This site on a bacterial acylphosphatase mixes aromatic rings with acidic and basic side chains. A binder has to cover the greasy surfaces while finding partners for any polar groups it takes away from water.

Target sequence: MMKKISIQVFGRVQGVGFRYFVQEQAVRLGINGEVRNESDGTVLIHAQASADAMVKFISLVEKGPSFSRVSHLVKQDLQNDIEYTDFQITF

Starting nanobody: QVQLQESGGGLVEAGGSLRLSCLGSGLTSVLQAMGWFRQAPGKEREFVASINLGTGRTNYADSVKGRFTISRDNAKNTVYLQMSSLKPEDTAVYYCAGARIFPNDVWGQGTQVTVSS

Predicted starting complex, target first:
């Protein structure tokens, strides 16, 4: 069963290569979706994956790249009409 | 280096139309998406529209859906914002932005759009 979720990432997460890190991990795990910087300083991820892949992905997002500091995540079920076929950095 | 330059801003009557252009120059292959943001005096910058440069998929703020269209020129690193049915509340400085991998997004200097009633 494919899951589609929104993950909002709080902390020191912009300007530290976070979106690239997320994109690389998503590609390795076969996760589709998108990632963007938000004006409030957070990083927003829309991810579409199997439950098993999603658990692994969330763990990697919580760790983040070397110069980041993730304070916490807010996760929500995502309902949109988008069928993600790759993982992109966007707006 | 990547640089973005907006053009096409100006004064227009309510109900009118205006097309903004954003020309990307330099190492534009690092951009994965381009978009438009706007900032009215005393307000925070807000998202308007975006286009993914790989897939062509677009996204719009609710406030502009059905009135604004983002598009790109396939042969050039240029993105357009076609604005129709303009309202006084659309008055703002409009910024072009490019989403790149590292270090941060790229921003133009902005172009003023003023919608008179």
């Amino acid at each position: 069963m494919m899951k589609k979720i929104s993950i909002q990432v709080f902390g020191r997460v912009q300007g530290v290569g976070f979106r690239y890190f997320v994109q690389e991990q998503a590609v390795r795990l076969g996760i589709n979706g998108e990632v963007r910087n938000e004006s409030d300083g957070t990083v927003l991820i829309h991810a579409q994956a199997s439950a098993d892949a999603m658990v692994k992905f969330i763990s990697l997002v919580e760790k983040g790249p070397s110069f980041s500091r993730v304070s916490h995540l807010v996760k929500q079920d995502l309902q949109n009409d988008i069928e993600y076929t790759d993982f992109q950095i966007t707006f | 280096q990547v640089q973005l330059q907006e053009s096409g801003g100006g004064l227009v009557e309510a109900g009118g139309s205006l097309r903004l252009s954003c020309l990307g120059s330099g190492l534009t292959s690092v951009l994965q998406a381009m978009g438009w943001f706007r900032q009215a005096p005393g307000k925070e910058r807000e998202f308007v529209a975006s286009i993914n440069l790989g897939t062509g998929r677009t996204n719009y703020a609710d406030s502009v859906k059905g009135r604004f269209t983002i598009s790109r020129d396939n042969a050039k690193n240029t993105v357009y914002l076609q604005m129709s049915s303009l309202k006084p509340e659309d008055t703002a400085v409009y910024y072009c932005a490019g989403a790149r991998i590292f270090p941060n997004d790229v921003w133009g200097q902005g172009t003023q759009v003023t919608v008179s009633s």

Every structure and binding outcome here comes from computation, not measurement. Numbering runs sequentially along each chain rather than by an antibody scheme. All edits are to the binder, and each round is compared with the baseline, the best design so far.

Q: Should I prioritize Pro103Leu + Asn104Arg when choosing binders to make? In CDR3, Pro103 has no lasting contact and Asn104 grazes target Gly15.

A: No, predicted binding falls. The variant cannot be placed reliably on the target, so contacts offer no explanation.

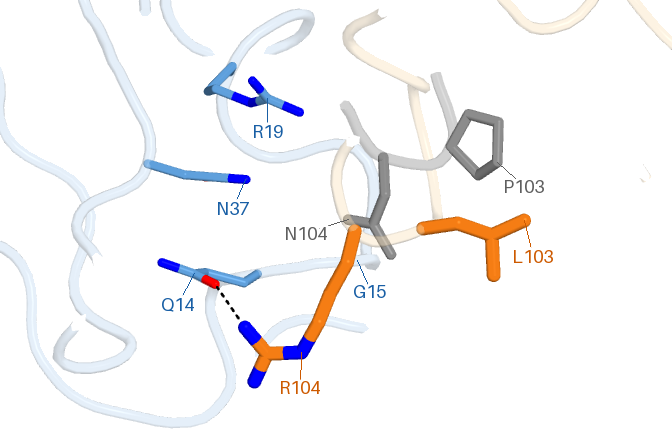
Pro103Leu + Asn104Arg near target Gly15 and Arg19, with old side chains gray, new ones orange and target residues blue. The close-ups each come from a single predicted structure, whose polar contacts are dashed; the discussion ignores those that don't recur across predictions.

Q: Is Ser50Asn + Ile101Phe a weaker or stronger partner? Ser50 in CDR2 rests against target Phe91, and Ile101 in CDR3 against target Tyr20.

A: Weaker, by prediction, with no dependable pose. Both replacements are larger and may crowd the target's rings.

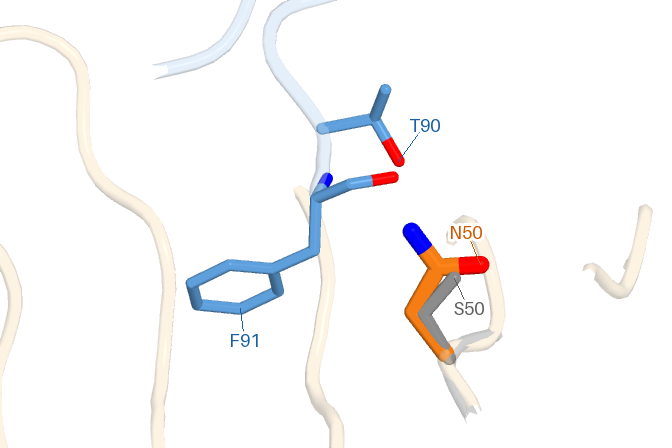
Ser50Asn overlaid on the baseline pose, beside target Thr90 and Phe91.

Q: Does Gln32Leu + Ile101Tyr improve binding? Gln32 in CDR1 hydrogen-bonds to target Gln23 and the backbone of target Ile89, while Ile101 meets target Tyr20.

A: No, it is a predicted regression, and the geometry is uncertain. Leucine's side chain cannot make glutamine's hydrogen bonds, a plausible cost, though tyrosine's bulk could also matter.

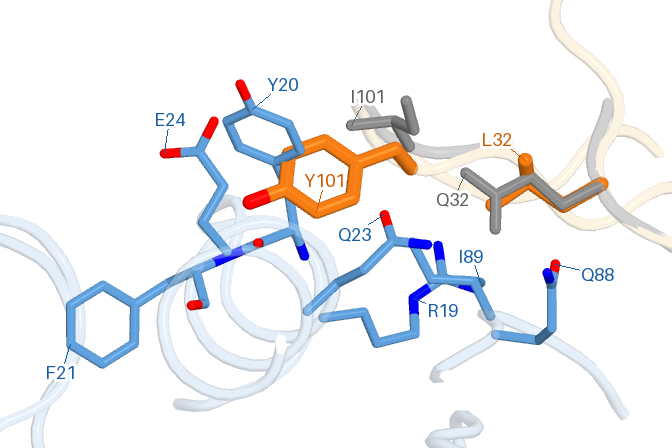
Gln32Leu + Ile101Tyr overlaid on the baseline pose, with target Tyr20, Gln23 and Ile89.

Q: Any binding penalty from Phe102Tyr + Pro103Gly? Neither original CDR3 residue touches the target consistently.

A: Yes, a computed penalty, with no settled pose. Trading rigid proline for flexible glycine may make the loop harder to order.

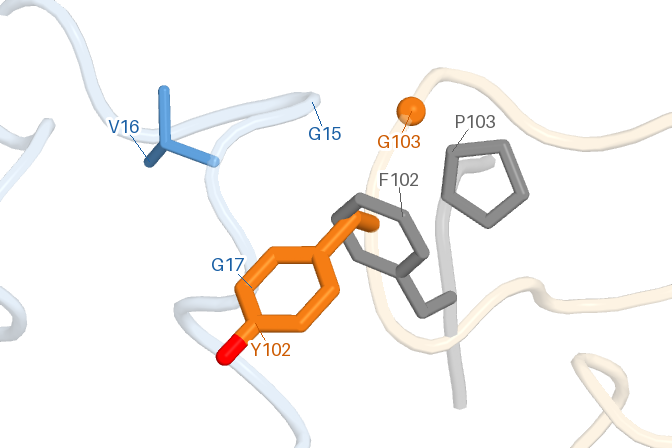
Phe102Tyr + Pro103Gly near target Gly15, Val16 and Gly17.

Q: How would you describe the impact of Ala33Leu + Asp105Asn? Ala33 in CDR1 lies against target Thr90 and Phe91. Asp105 in CDR3 meets that same ring and forms a salt bridge with target Arg19.

A: Negative, the prediction suggests, and the new contacts are unknown. Leucine may overfill alanine's space, while neutral asparagine cannot keep a salt bridge.

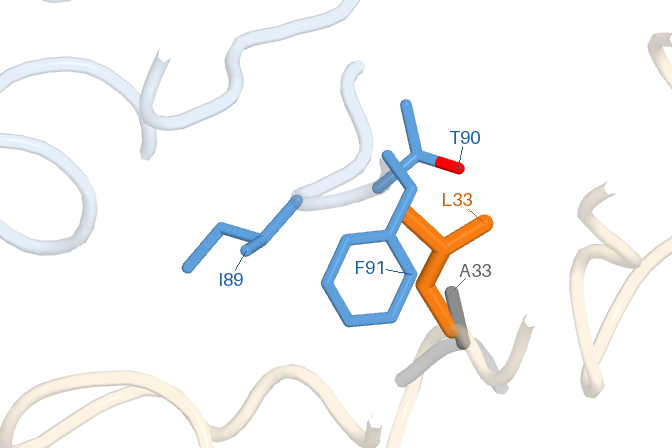
Ala33Leu overlaid on the baseline pose, beside target Ile89, Thr90 and Phe91.

Q: Should Gln32Val + Ser50Val get priority? Gln32 hydrogen-bonds to target Gln23 and Ile89, and Ser50 borders target Phe91.

A: No, binding is expected to fall, and no trustworthy pose emerges. Valine at 32 gives up hydrogen-bonding ability, as leucine does, and a branched side chain at 50 may fit poorly.

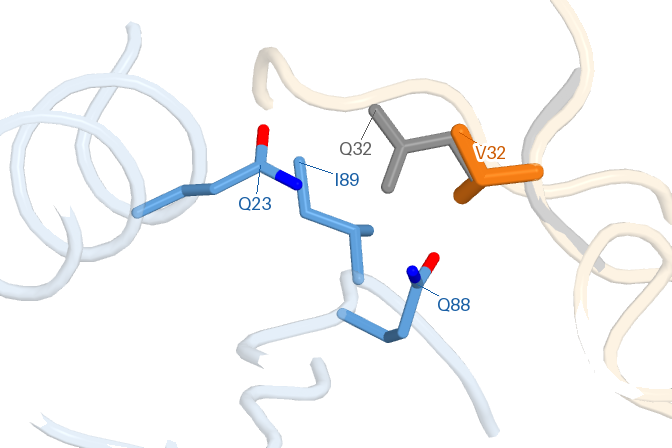
Gln32Val overlaid on the baseline pose, with target Gln23 and Ile89.

Q: Is Ser50Leu + Arg57Phe a weaker or stronger partner? Ser50 contacts target Phe91, while Arg57 in CDR2 forms a salt bridge with target Glu34 and leans on target Ile82.

A: Weaker, as modelled, with its placement unresolved. Phenylalanine offers no charge to an acidic patch, and leucine may be too large at 50.

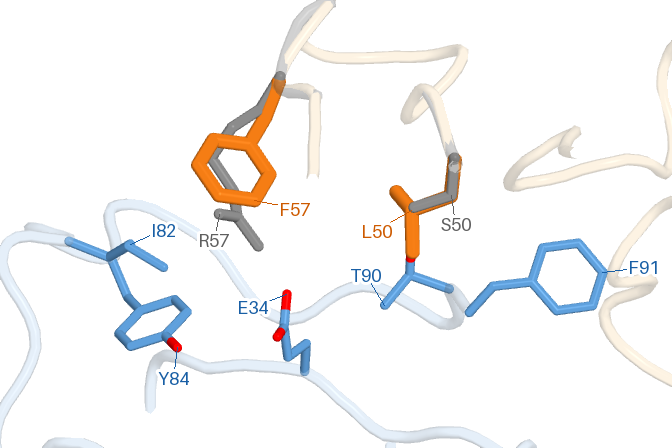
Ser50Leu + Arg57Phe overlaid on the baseline pose, with target Glu34, Ile82 and Phe91.

Q: Does Pro103Gly + Asn104Gly represent an improvement? Pro103 has no regular partner, and Asn104 only brushes target Gly15.

A: No, predicted binding regresses, and the pose is unclear. Adjacent glycines may loosen CDR3, which would let residues with little direct contact matter through loop shape.

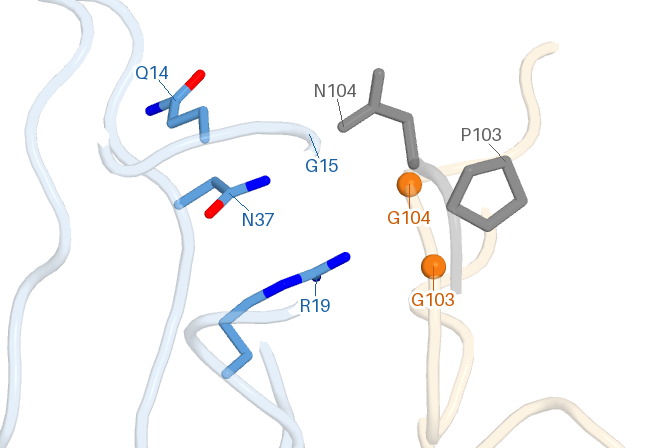
Pro103Gly + Asn104Gly overlaid on the baseline pose, near target Gly15 and Arg19.

Q: Any penalty from Ala99Val + Asn104Ile? Ala99 in CDR3 sits against target Thr90 and Phe91, and Asn104 skims target Gly15.

A: Yes, a penalty is predicted, without a reliable arrangement to inspect. Valine may crowd the ring, or isoleucine may suit a spot beside polar backbone poorly.

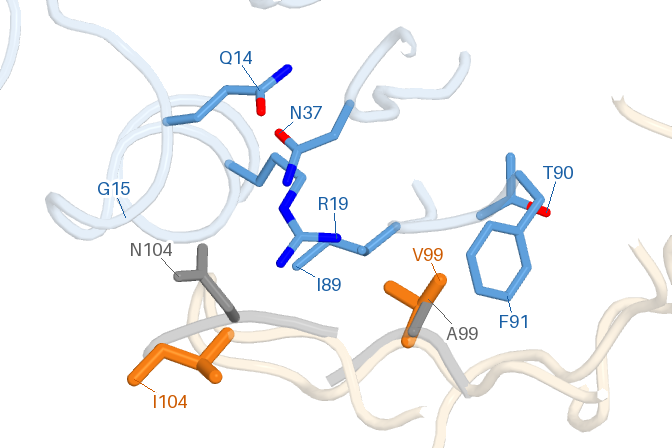
Ala99Val + Asn104Ile overlaid on the baseline pose, with target Gly15, Thr90 and Phe91.

Q: What is the impact of Ser50Ile + Arg57Asp? Ser50 adjoins target Phe91, and Arg57 pairs with target Glu34.

A: Negative, as computed, and the binder finds no definite position. Aspartate could be repelled by the acidic patch, while isoleucine again adds bulk at 50.

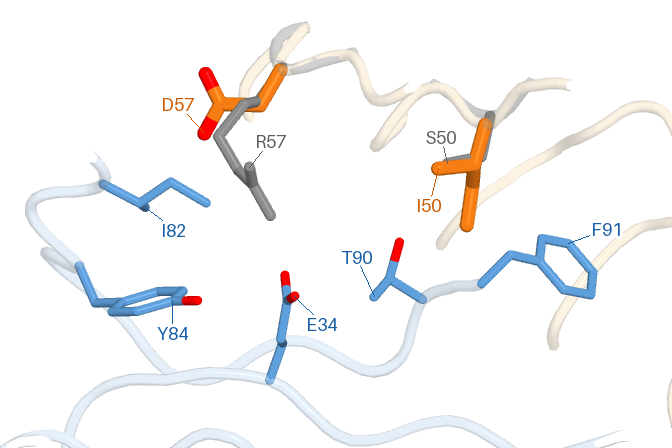
Ser50Ile + Arg57Asp overlaid on the baseline pose, with target Glu34 and Phe91.

Q: Should I prioritize Asn52Gly + Gly54Arg? In CDR2, Asn52 lightly touches target Gln88 and Thr90, and Gly54 has no persistent contact.

A: Yes, predicted binding rises, and both edits enter the baseline. Arg54 forms a salt bridge with target Asp86, while Gly52 holds no stable contact. The added charge pair is the likely gain, although removing the side chain at 52 may also help the loop settle.

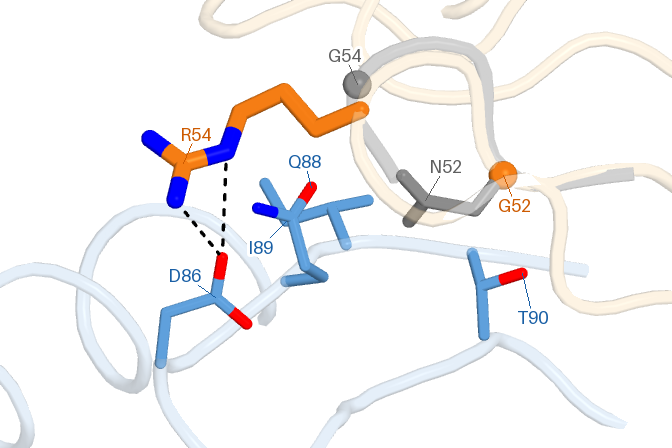
Asn52Gly + Gly54Arg with target Asp86, Gln88 and Thr90.

Q: Is Phe102Tyr + Asp105Asn weaker or stronger? Phe102 now grazes target Tyr20, and Asp105 still engages target Arg19 and Phe91.

A: Far weaker, by prediction, with no credible pose. Losing the charge opposite target Arg19 is a reasonable suspect, but this pair does not isolate it.

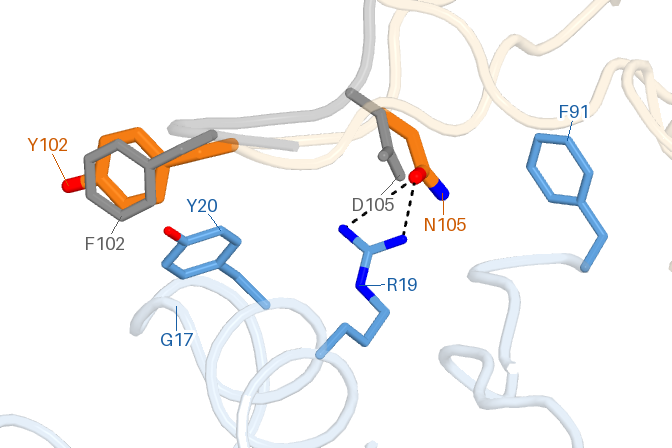
Phe102Tyr + Asp105Asn with target Arg19, Tyr20 and Phe91.

Q: Does Ile101Thr + Pro103Asp improve binding? Ile101 lies against target Tyr20 and hydrogen-bonds to it through the binder's backbone, while Pro103 just reaches the same residue.

A: Yes, it is a predicted improvement, and both edits carry forward. Thr101 stays against target Tyr20, the backbone of Asp103 hydrogen-bonds to target Arg19, and binder Thr55 gains a hydrogen bond to target Gln88. Threonine seems large enough to preserve packing, and an acid may be welcome near arginine even without a salt bridge.

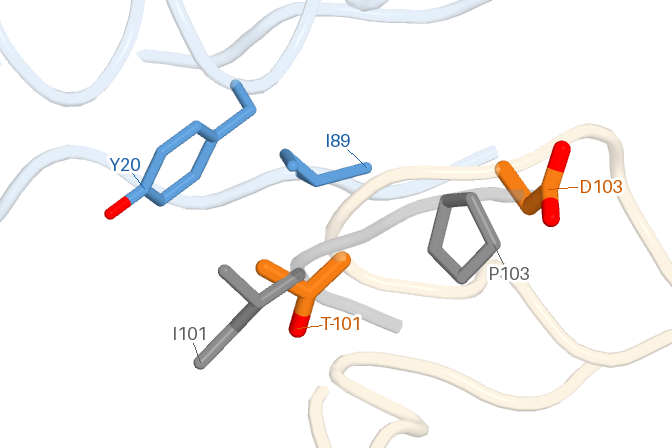
Ile101Thr + Pro103Asp with target Tyr20 and Ile89.

Q: Any penalty from Gly35Arg + Arg100Ile? Gly35 in CDR1 has marginal contact with target Phe91, as Arg100 in CDR3 does with target Arg19 and Ile89.

A: Yes, a large predicted penalty, and the complex is poorly defined. A long, charged side chain at 35 may disrupt the packing around target Phe91, though the edit at 100 could contribute.

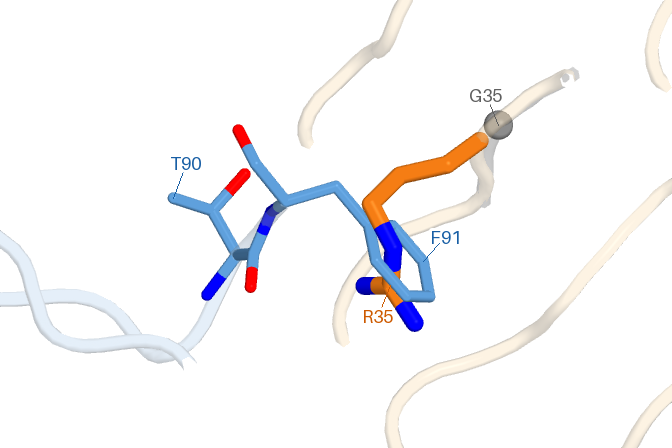
Gly35Arg overlaid on the baseline pose, beside target Thr90 and Phe91.

Q: How would you describe the impact of Arg57Lys + Asp105Asn? Arg57 pairs with target Glu34 and rests on target Tyr84, while Asp105 pairs with target Arg19 and meets target Phe91.

A: Strongly negative, as modelled. Lys57 forms a salt bridge with target Asp86 instead. Asn105 keeps the ring contact but makes only a hydrogen bond to target Arg19. Every variant containing Asp105Asn has fared worse, suggesting that the charge matters, although another edit always accompanies it.

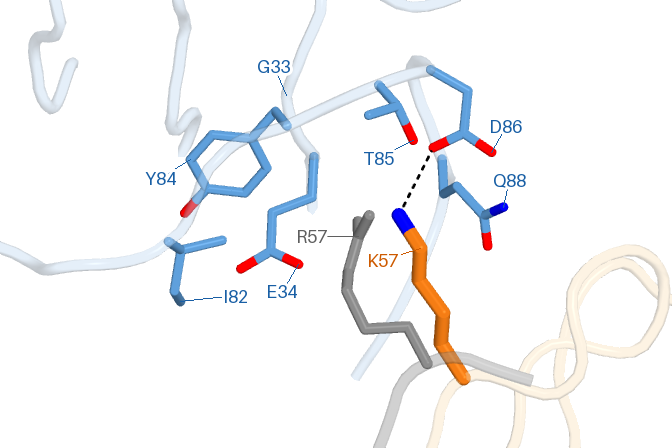
Arg57Lys with target Glu34, Tyr84 and Asp86.

Q: Should Gly52Ile + Arg57Tyr get priority? Gly52 brushes target Gln88, and Arg57 contacts target Glu34 and Tyr84.

A: No, expected binding falls sharply, leaving no firm pose. Tyrosine removes a positive charge beside target acids, and isoleucine may hinder a loop shape that glycine allows.

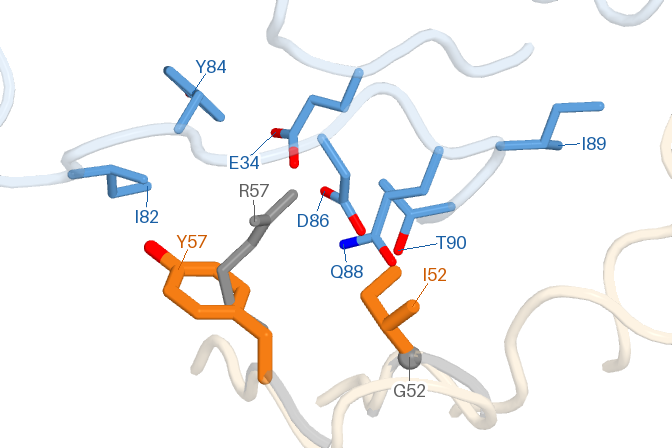
Gly52Ile + Arg57Tyr overlaid on the baseline pose, with target Glu34, Tyr84 and Gln88.

Q: Is Gly35Ser + Arg54Lys a weaker or stronger partner? Gly35 scarcely reaches target Phe91, and Arg54 forms a salt bridge with target Asp86.

A: Much weaker, by prediction, and its contacts cannot be assigned. Lysine keeps the charge, so perhaps arginine's reach and broad hydrogen-bonding group matter, or even serine is too large at 35.

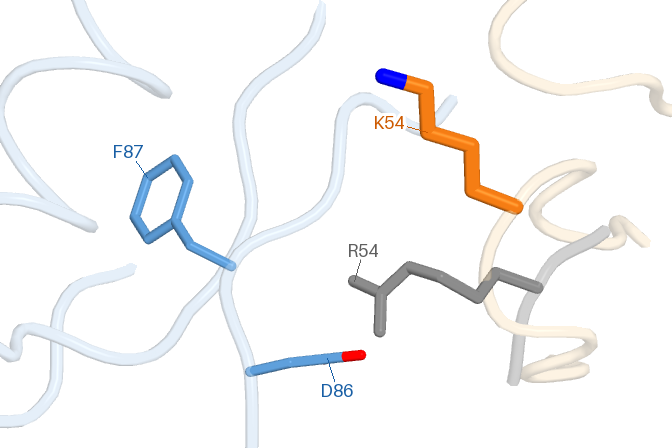
Arg54Lys with target Asp86 and Phe87.

Q: Does Ser50Thr + Gly98Glu represent an improvement? Ser50 sits against target Phe91, which Gly98 in CDR3 touches only faintly.

A: No, it is a large computed regression, with the placement in doubt. An extra methyl group or a partly buried carboxylate could each disturb the fit around the ring.

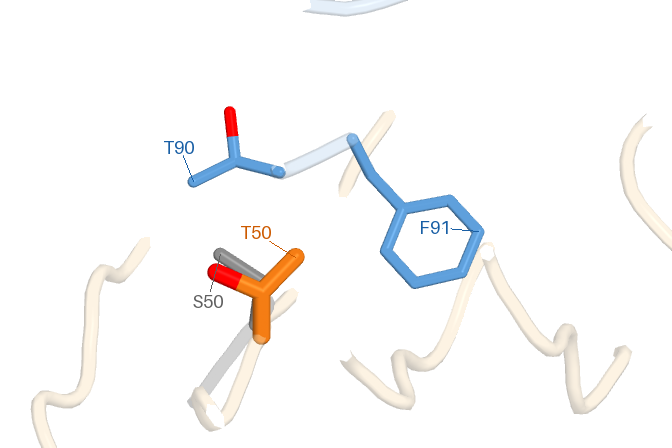
Ser50Thr beside target Thr90 and Phe91.

Q: Any penalty from Ala97Val + Phe102Tyr? In CDR3, Ala97 contacts target Phe91, and Phe102 now rests against target Tyr20.

A: None; the prediction is a bonus, and both edits are kept. Val97 and Tyr102 retain those same partners. Binder Gln32 gains contact with target Tyr20 but loses its hydrogen bond to the backbone of target Ile89, and binder Ala33 trades target Thr90 for Ile89. Binder Arg54 gains a hydrogen bond to the backbone of target Phe87, while binder Arg57 loses its salt bridge with target Glu34. Valine may fill spare room beside the ring and shift the fit. Phe102Tyr also appears in losing pairs, but neither edit is tested alone.

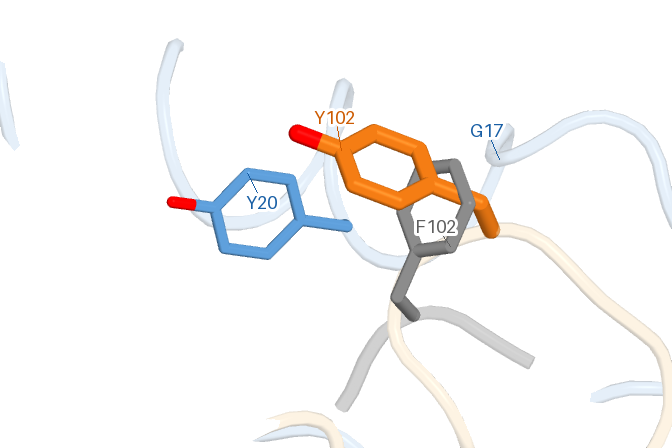
Phe102Tyr with target Gly17 and Tyr20.

This baseline is the best design overall and is predicted to bind far better than the start, with a confidently modelled interface. It carries Asn52Gly + Gly54Arg + Ala97Val + Ile101Thr + Phe102Tyr + Pro103Asp.

Final sequence: QVQLQESGGGLVEAGGSLRLSCLGSGLTSVLQAMGWFRQAPGKEREFVASIGLRTGRTNYADSVKGRFTISRDNAKNTVYLQMSSLKPEDTAVYYCVGARTYDNDVWGQGTQVTVSS

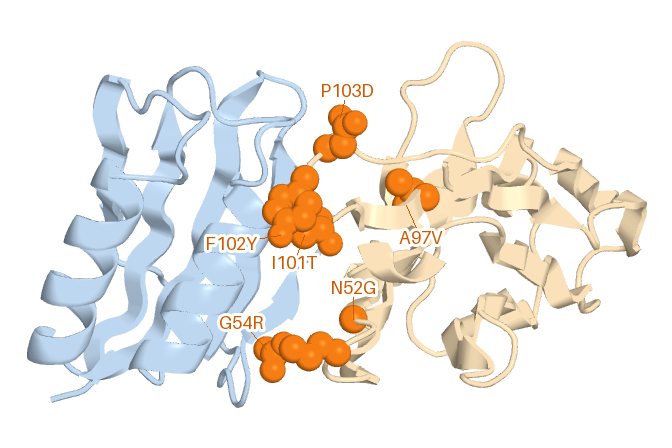
The whole final complex, with the target pale blue, the binder pale orange and side chains that differ from the start as orange spheres.

Because the edits come in pairs, preferences at single positions remain inferences. The predictions favor a close enclosure for target Phe91, built from binder Phe37 and Phe47 and the compact Ala33, Ser50, Val97 and Ala99. At target Tyr20 they favor a modest side chain at binder position 101 and an aromatic one at 102, with binder Gln32 alongside, hydrogen-bonding to target Gln23.

Around these rings, the predictions favor complementary polar groups. Binder Asp105 supplies an acid for target Arg19, supported by the backbone of binder Asp103. Arginine suits binder positions 54 and 57: in the final model the first bonds to the backbone of target Phe87 and the second pairs with target Asp86, while binder Thr55 bonds to target Gln88. The changes to avoid, on these predictions, are neutralizing binder position 105, replacing either arginine, making 32 hydrophobic, putting glycine at 103, and enlarging 33, 35, 50, 98, 99 or 101.